# An antibody Fv against a bacterial response regulator

A phenylalanine lying beside a helix of glutamates and leucines marks the site on this target, a bacterial two-component system response regulator. All structures, and every gain, loss or neutral effect described here, were computed rather than measured.

Target sequence: MSAKEKTILIVDDELEVSELFSEMLTLVGFQVRSSHHYQHAIESINTSPPDGIVLDVMMPETSGLEVLNFVRKHPIYRDIPVVIVSSKGFPVDIDNGVKAGANIYLTKPVSFPDLTRAVQNALQASR

Starting Fv: VH: DVKLVESGGGLVKLGGSLKLSCAASGFTFDKHFMSWVRQTPEKRLELVAVISGVEGPAYYPDTVKGRFTISRDNAQNTLYLQMSSLKSEDTALYYCAREGLVGIMGLDYWGQGTTLTVSS VL: DVVMTQTPLSLPVSLGDQASISCRSSQSLQQGEGPPRLHWYLQKPGQSPKLLIYKVSNRASGVPDRFSGSGSGTDFTLKISRVEAEDLGVYFCSQGNFQPYTFGGGTKLEIK

Backbone model:
């Protein structure tokens, strides 16, 4: 059943947050990679496209929305599910994330069940 | 001082059931993932189950999936392992172990262990 | 499951010797930019395991600086610069990058 696990890329500049999310997702059976910078995230996607992305839009010097834009404009990657996790929780922020093509938007702090459920739901909906 | 005390081990027949407990003190219990790890008579260490800081979800290796259930009571700072359909290969010393917070993530405190012996 | 292979299985030493223990994983533990979740434990005779090194190279609280860890990818090493009597016991490596967490078979550090 889980011999070939789904891979999730976490894009978040905070190491402790990335490790916590990685542990949460690994617990439910995902393989997890992380990138702490948008350029490294794009390189990771190009090297081996993940089955889903958990993306923090609050990154230094750039918005995580640039990673989302890259994915959605790409002819091969455009349908990869993206879950945004962000401390920006105003309605306009959520609306901007969804309009940019995020499948799910979660506001920090994020519980273990909420994160894992969101990722599982995004993967099941697939597109 | 962090303290983990396992109890409930004993001698059980093949196919039997047993529930282990681990009393925790000296730390904020609900912030830590908790694990049961067993040490076989050959001294090999094997993960038995892991549970998040809140009651479920949990992970089980295939060797115990469907037979064992990890749970926790955060109000009483207690971790549990309910075991059923016991097999001879389940004979081991069972440790309760705390996972360190994000900066560490290794199993930074282990109890003294409680022994399960499965006999025919 | 990720198989963790330790060598040697037994390492006889004299007090004051350097010691080196190898741990290899069946697949890379590098999952992006963070350090691998490769940990080392020491189990002294009659005791439970105790965390020694976490995330490849970080010493746990109270661990002397004669212990050091290194490595990447699939190859990891624990070194003890000068073995003392309190260092005797069985050393286990483990990985926490993939479920289930898995442990090496152990390396017994013992007196010649």
């Amino acid at each position: 059943m889980s011999a070939k696990e789904k891979t999730i890329l976490i894009v978040d500049d905070e190491l402790e947050v990335s490790e916590l999310f990685s542990e949460m997702l690994t617990l439910v059976g995902f393989q997890v990679r992380s990138s702490h910078h948008y350029q490294h995230a794009i390189e990771s996607i190009n090297t081996s496209p993940p089955d889903g992305i958990v993306l923090d839009v609050m990154m230094p010097e750039t918005s995580g929305l640039e990673v989302l834009n890259f994915v959605r404009k790409h002819p091969i990657y455009r349908d990869i599910p993206v879950v945004i996790v962000s401390s920006k929780g105003f309605p306009v922020d959520i609306d901007n994330g969804v309009k940019a093509g995020a499948n799910i938007y979660l506001t920090k702090p994020v519980s273990f069940p909420d994160l894992t459920r969101a990722v599982q739901n995004a993967l099941q909906a697939s597109r | 001082d962090v303290k983990l005390v396992e109890s409930g081990g004993g001698l059980v027949k093949l196919g039997g059931s047993l529930k282990l407990s681990c009393a925790a003190s000296g730390f904020t219990f609900d912030k830590h993932f908790m694990s049961w790890v067993r040490q076989t008579p050959e001294k090999r260490l094997e993960l038995v189950a892991v549970i998040s800081g809140v009651e479920g979800p949990a992970y089980y290796p295939d060797t115990v999936k469907g037979r064992f259930t990890i749970s926790r009571d955060n109000a009483q700072n207690t971790l549990y392992l309910q075991m059923s359909s016991l097999k001879s290969e389940d004979t081991a010393l069972y440790y309760c172990a705390r996972e360190g917070l994000v900066g560490i993530m290794g199993l930074d405190y282990w109890g003294q262990g409680t022994t399960l012996t499965v006999s025919s | 499951d990720v198989v963790m292979t330790q060598t040697p299985l037994s390492l006889p030493v004299s007090l004051g010797d350097q010691a080196s223990i190898s741990c290899r994983s069946s697949q890379s533990l590098q999952q992006g930019e963070g350090p691998p979740r490769l940990h080392w434990y020491l189990q002294k005779p009659g005791q439970s395991p105790k965390l020694l090194i976490y995330k490849v190279s970080n010493r746990a609280s109270g661990v002397p600086d004669r212990f050091s860890g290194s490595g990447s990818g699939t190859d990891f090493t624990l070194k003890i610069s000068r073995v003392e009597a309190e260092d005797l016991g069985v050393y286990f490596c483990s990985q926490g990058n993939f479920q289930p967490y898995t442990f090496g078979g152990g390396t017994k550090l013992e007196i010649k």

Numbering is sequential along each chain. Initially, the heavy chain covered target Phe112 and the helix bearing Glu19, Glu23 and Leu27. Light-chain CDR-L1 ran along the target strand at Val32 and Ser34. Each variant was built on, and compared with, the best design so far, called the working design.

## Variant 1

Heavy-chain S52H + light-chain G32L was predicted to be severely damaging. Heavy-chain Ser52, in CDR-H2, had rested against target Phe112, while light-chain Gly32 grazed target Ser34. Both replacements added bulk and may have crowded the interface, but no reliable pose emerged to confirm this.

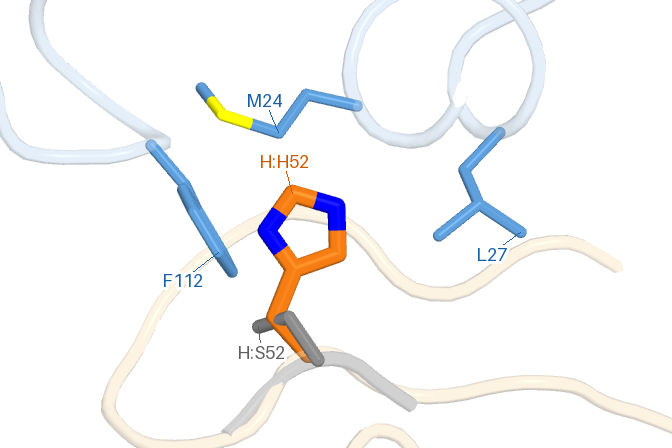
Heavy-chain S52H near target Leu27 and Phe112, with the old side chain gray, the new one orange and target residues blue. Each close-up shows one of several predicted models, with close polar atoms joined by dashes; the text follows the consensus of the predictions, so the two can differ.

## Variant 2

Light-chain R37Y+Y101K ranked lower. Light-chain Arg37 had hydrogen-bonded to the target Glu19 backbone, and light-chain Tyr101, in CDR-L3, to target Glu23. Lysine might seem suited to a glutamate, but the complex could not be placed with confidence.

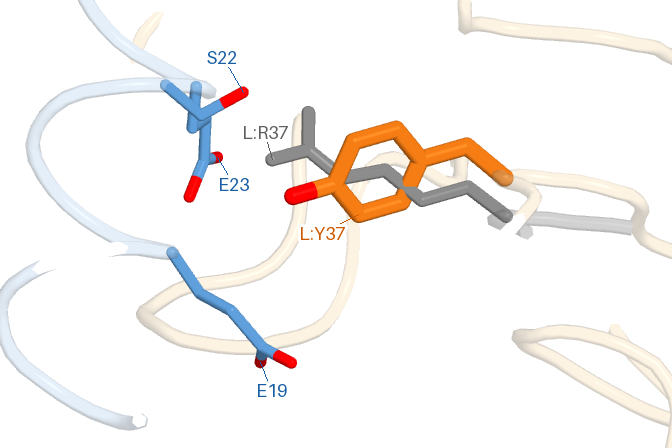
Light-chain R37Y near target Glu19, Ser22 and Glu23.

## Variant 3

Heavy-chain V102Q + light-chain Q31E was expected to hurt. Heavy-chain Val102, in CDR-H3, had packed against target Glu16 and Leu20. Light-chain Gln31 had bonded to the backbone of the target strand. The new pose was uncertain, though glutamate lacks the side-chain donor that glutamine can offer a backbone carbonyl.

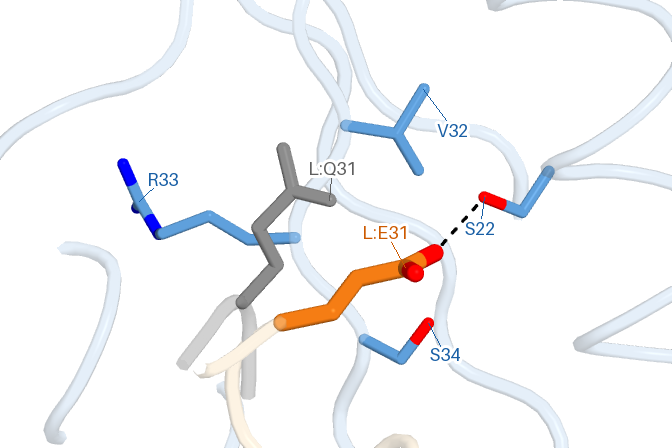
Light-chain Q31E beside target Val32, Arg33 and Ser34.

## Variant 4

Heavy-chain F33Y+V102L ranked far lower. Heavy-chain Phe33, in CDR-H1, had contacted target Glu23, Leu27 and Phe112. Both mutations modestly enlarged packing residues, and without a dependable pose neither could be singled out.

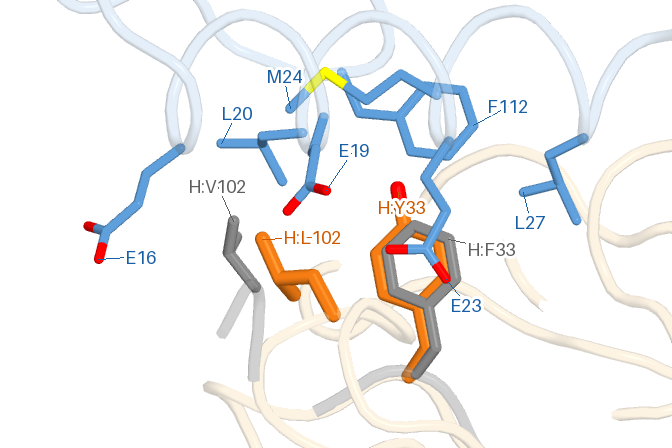
Heavy-chain F33Y+V102L laid onto the earlier pose, near target Glu16, Leu20, Glu23 and Phe112.

## Variant 5

Light-chain G34L+R37D was predicted to impair binding greatly. Light-chain Gly34 had only brushed target Leu15, Ser34 and His36. No trustworthy pose remained, but replacing light-chain Arg37 with an acid near target Glu19 plausibly introduced repulsion.

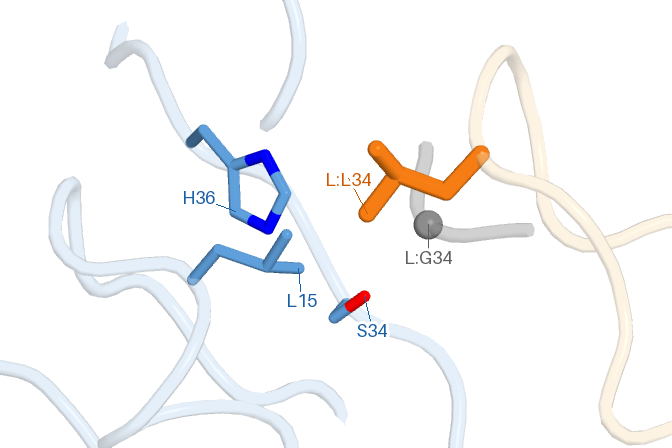
Light-chain G34L laid onto the earlier pose, near target Leu15, Ser34 and His36.

## Variant 6

Heavy-chain P57G + light-chain Y101L was expected to hurt badly, and the docking became uncertain. Glycine removed the proline ring that had met target Phe112 and may have loosened CDR-H2. Leucine could not reproduce the tyrosine's hydrogen bond to target Glu23.

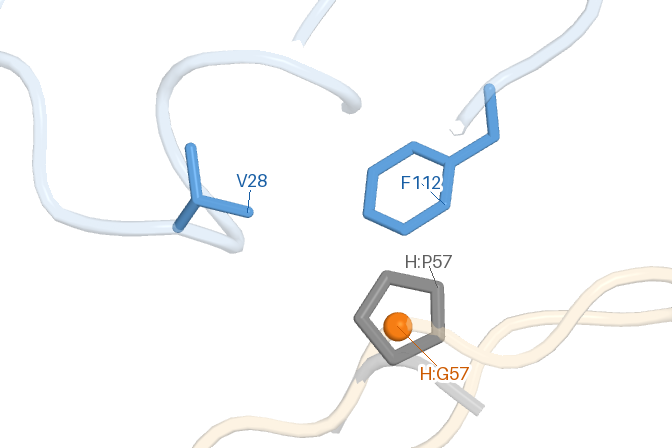
Heavy-chain P57G near target Val28 and Phe112.

## Variant 7

Heavy-chain Y59I + light-chain P35T ranked below the working design. The tyrosine had lain against target Leu27, and the proline had just reached target Glu19. With no settled pose, the cause was unclear.

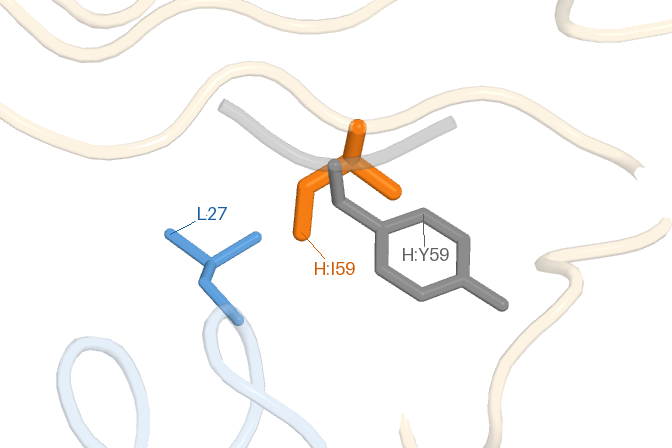
Heavy-chain Y59I beside target Leu27.

## Variant 8

Heavy-chain F33Y+E99R was predicted to be advantageous. Heavy-chain Glu99, in CDR-H3, had sat close to the like-charged target Glu23. Arginine packed against that glutamate and formed a salt bridge. Heavy-chain Tyr33 kept target Glu23 and Phe112 but lost Leu27, and light-chain Arg37 released the target Glu19 backbone.

Turning repulsion into attraction was the likeliest explanation, although neither mutation was tested alone. Both entered the working design.

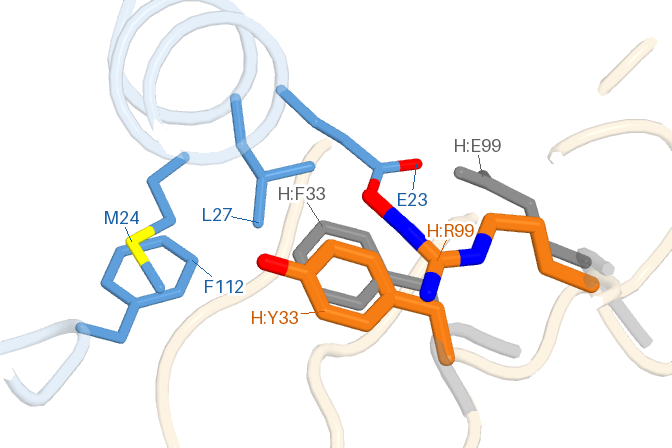
Heavy-chain F33Y+E99R around target Glu23, Leu27 and Phe112.

## Variant 9

Light-chain G34N+P35Q was predicted to improve binding. Where glycine had made only glancing contact, light-chain Asn34 hydrogen-bonded to target Ser18, Ser34 and His36. A small amide that both donates and accepts seemed well matched to this polar cluster. Light-chain Gln35 made no lasting contact.

Elsewhere, light-chain Arg37 gained a bond to target Thr26, and light-chain Gln99 one to the target Leu27 backbone. Both mutations were carried forward.

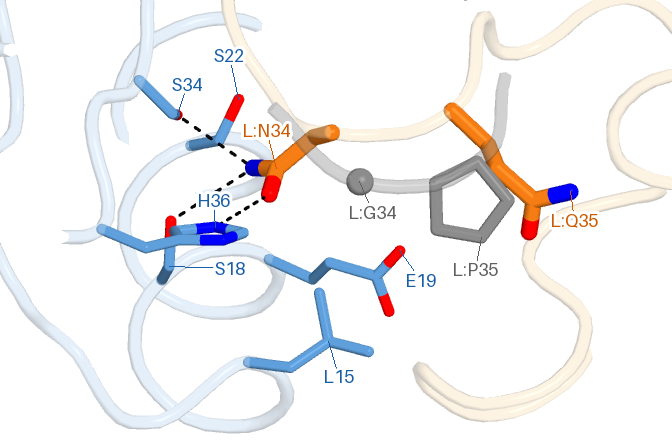
Light-chain G34N+P35Q near target Ser18, Glu19, Ser34 and His36.

## Variant 10

Heavy-chain Y59R + light-chain F98N ranked lower. The arginine bonded to the backbone of target Leu27 and Val28, where tyrosine now made little contact. However, the asparagine gave up phenylalanine's packing on target Gln31, and light-chain Gln99 lost its bond to target Leu27. These CDR-L3 losses may have outweighed the new bonds.

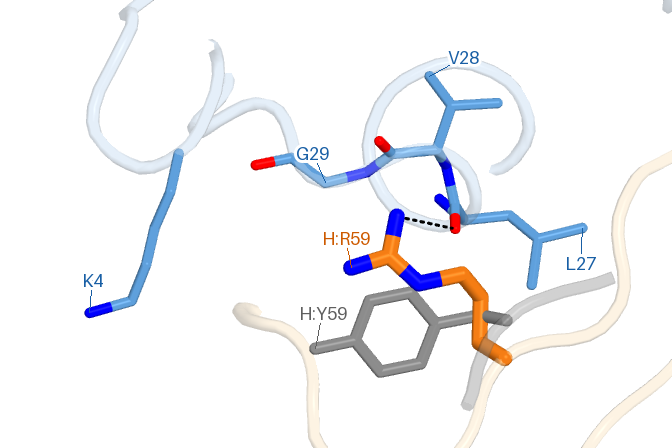
Heavy-chain Y59R near target Leu27, Val28 and Gly29.

## Variant 11

Light-chain R37A+N97Q was predicted to be damaging. Light-chain Arg37 had been bonding to target Ser22 and Thr26, whereas alanine held no stable contact. Light-chain residue 97 only skimmed target Thr26 in either form, so the missing arginine was the more probable cause.

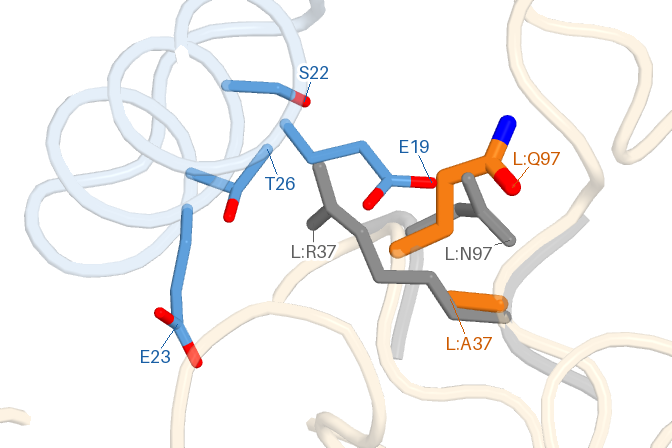
Light-chain R37A+N97Q near target Ser22, Glu23 and Thr26.

## Variant 12

Heavy-chain S52A + light-chain Q35P ranked higher and became the working design. Alanine packed on target Phe112 as serine had, and a small nonpolar group may suit that ring better. The restored proline lightly touched target Leu15 and Glu19.

The backbones of light-chain Gln31 and Glu33 each gained a bond to target Ser34, perhaps because proline steadied the loop, while light-chain Arg37 lost target Ser22. The two mutations' contributions could not be separated.

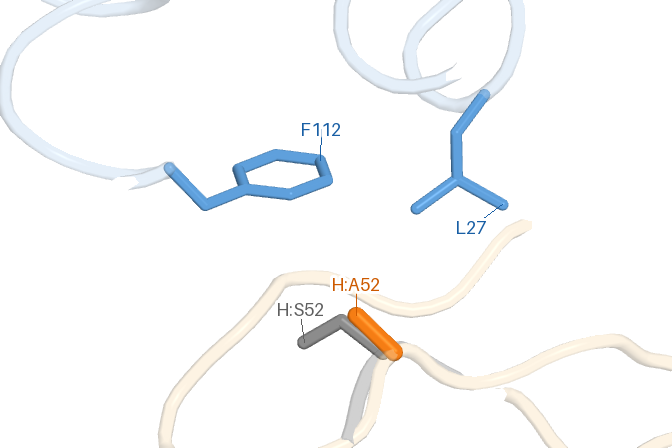
Heavy-chain S52A beside target Leu27 and Phe112.

## Variant 13

Light-chain E33N+N34H was expected to hurt considerably. Light-chain Glu33 had reached along target Ser35 and His36 to bond with His40, but the shorter asparagine lost target Ser35 and His40. Of the four target partners bonded by light-chain Asn34 (Ser18, Ser22, Ser34 and His36), histidine kept a bond only to Ser18. Its ring probably fitted the cluster poorly.

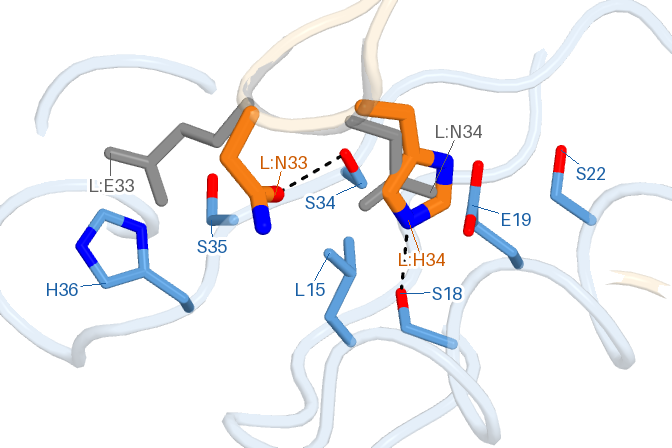
Light-chain E33N+N34H near target Ser18, Ser22, Ser34 and His36.

## Variant 14

Light-chain E33N+N34D ranked far below the working design. This time light-chain Asn33 retained most of the glutamate's contacts, including target His40. Light-chain Asp34 kept three bonding partners but lost target Ser22 and brought negative charge near target Glu19. That repulsion was a plausible cause, although E33N, shared with the previous variant, could also have contributed.

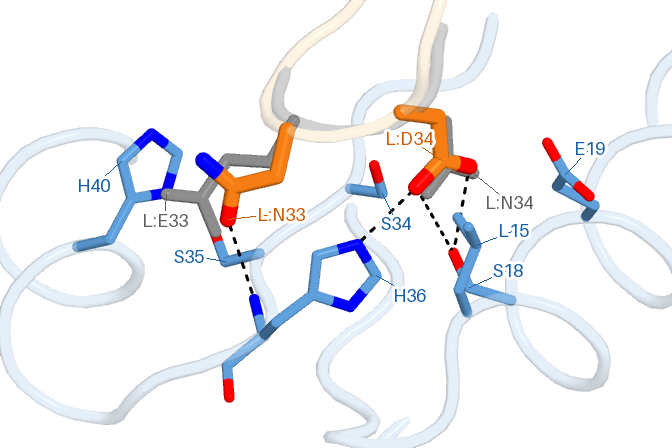
Light-chain E33N+N34D near target Ser18, Glu19, His36 and His40.

## Variant 15

Heavy-chain Y59F+V102Q was predicted to be tolerated, ranking about level, and was not kept. Phenylalanine, like tyrosine, made only slight contact with target Leu27. Glutamine abandoned the valine's packing on target Glu16, Glu19 and Leu20 at no evident cost. This suggested that light-chain Q31E had been the larger problem in variant 3, though the backgrounds differed.

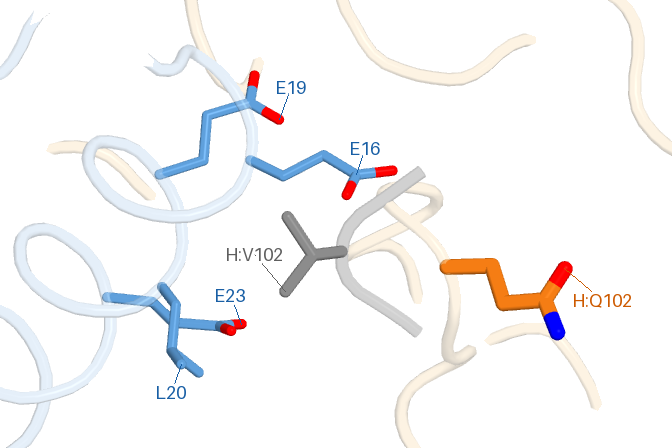
Heavy-chain V102Q near target Glu16, Glu19 and Leu20.

## Variant 16

Light-chain N34H+Y101W was predicted to impair binding sharply. Histidine again lacked the asparagine's bonds to target Ser22 and His36. Tryptophan lost the tyrosine's packing on target Thr26 and hardly reached target Glu23. Heavy-chain Tyr33, Val50 and Arg99 also lost packing on target Phe112, Leu27 and Glu23, respectively, suggesting that the added bulk disturbed the neighboring chain.

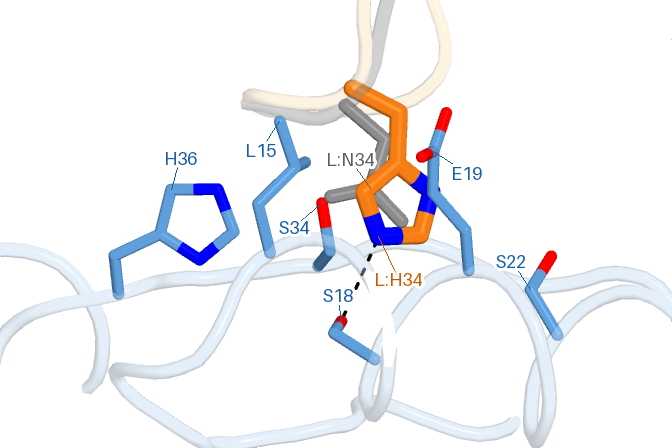
Light-chain N34H near target Ser18, Ser22, Ser34 and His36.

## Variant 17

Light-chain Q31D+E33S ranked much lower. Aspartate bonded to target Ser22 and Ser34 but lost the glutamine's hold on target Val32 and its backbone pairing with Ser34. Serine stayed against the target strand yet no longer reached His40. Shortening both side chains apparently cost more than the new bonds repaid.

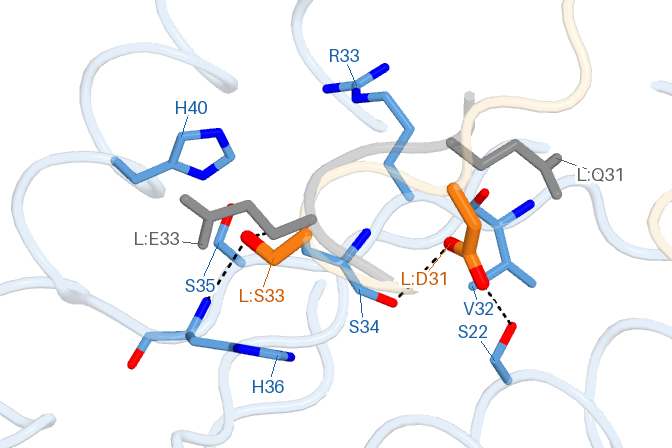
Light-chain Q31D+E33S along target Val32, Ser34, His36 and His40.

## The final design

Variant 12 was the best overall, ranking far above the start with a confidently predicted interface. It carried heavy-chain F33Y+S52A+E99R and light-chain G34N.

Final Fv: VH: DVKLVESGGGLVKLGGSLKLSCAASGFTFDKHYMSWVRQTPEKRLELVAVIAGVEGPAYYPDTVKGRFTISRDNAQNTLYLQMSSLKSEDTALYYCARRGLVGIMGLDYWGQGTTLTVSS VL: DVVMTQTPLSLPVSLGDQASISCRSSQSLQQGENPPRLHWYLQKPGQSPKLLIYKVSNRASGVPDRFSGSGSGTDFTLKISRVEAEDLGVYFCSQGNFQPYTFGGGTKLEIK

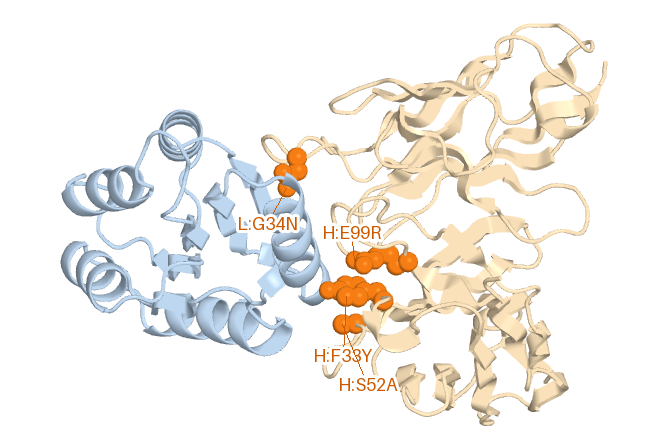
The final complex, with the target pale blue, the Fv pale orange and side chains that differ from the start as orange spheres.

## What the predictions favor

The predictions favored positive charge against the target's acidic helix, with heavy-chain Arg99 at target Glu23 and light-chain Lys55 at target Glu19. Around target Leu27 and Phe112, they favored close packing from heavy-chain Tyr33, Val50, a small Ala52 and Pro57.

Along the target strand, they favored precise polar contacts: light-chain Gln31 at target Val32 and Ser34, light-chain Glu33 reaching target His40, and a neutral light-chain Asn34 among the target serines and His36. Light-chain Arg37, Phe98, Gln99 and Tyr101 covered target Thr26 through Gln31. Heavy-chain positions 59 and 102 allowed some latitude.

The changes to avoid appeared to be acids near target Glu19 or Glu23, acids at light-chain 31, shorter side chains at light-chain 33, bulk at heavy-chain 52 or light-chain 34, and replacement of light-chain Arg37 or Tyr101. Because mutations always came in pairs, these individual preferences remain inferences.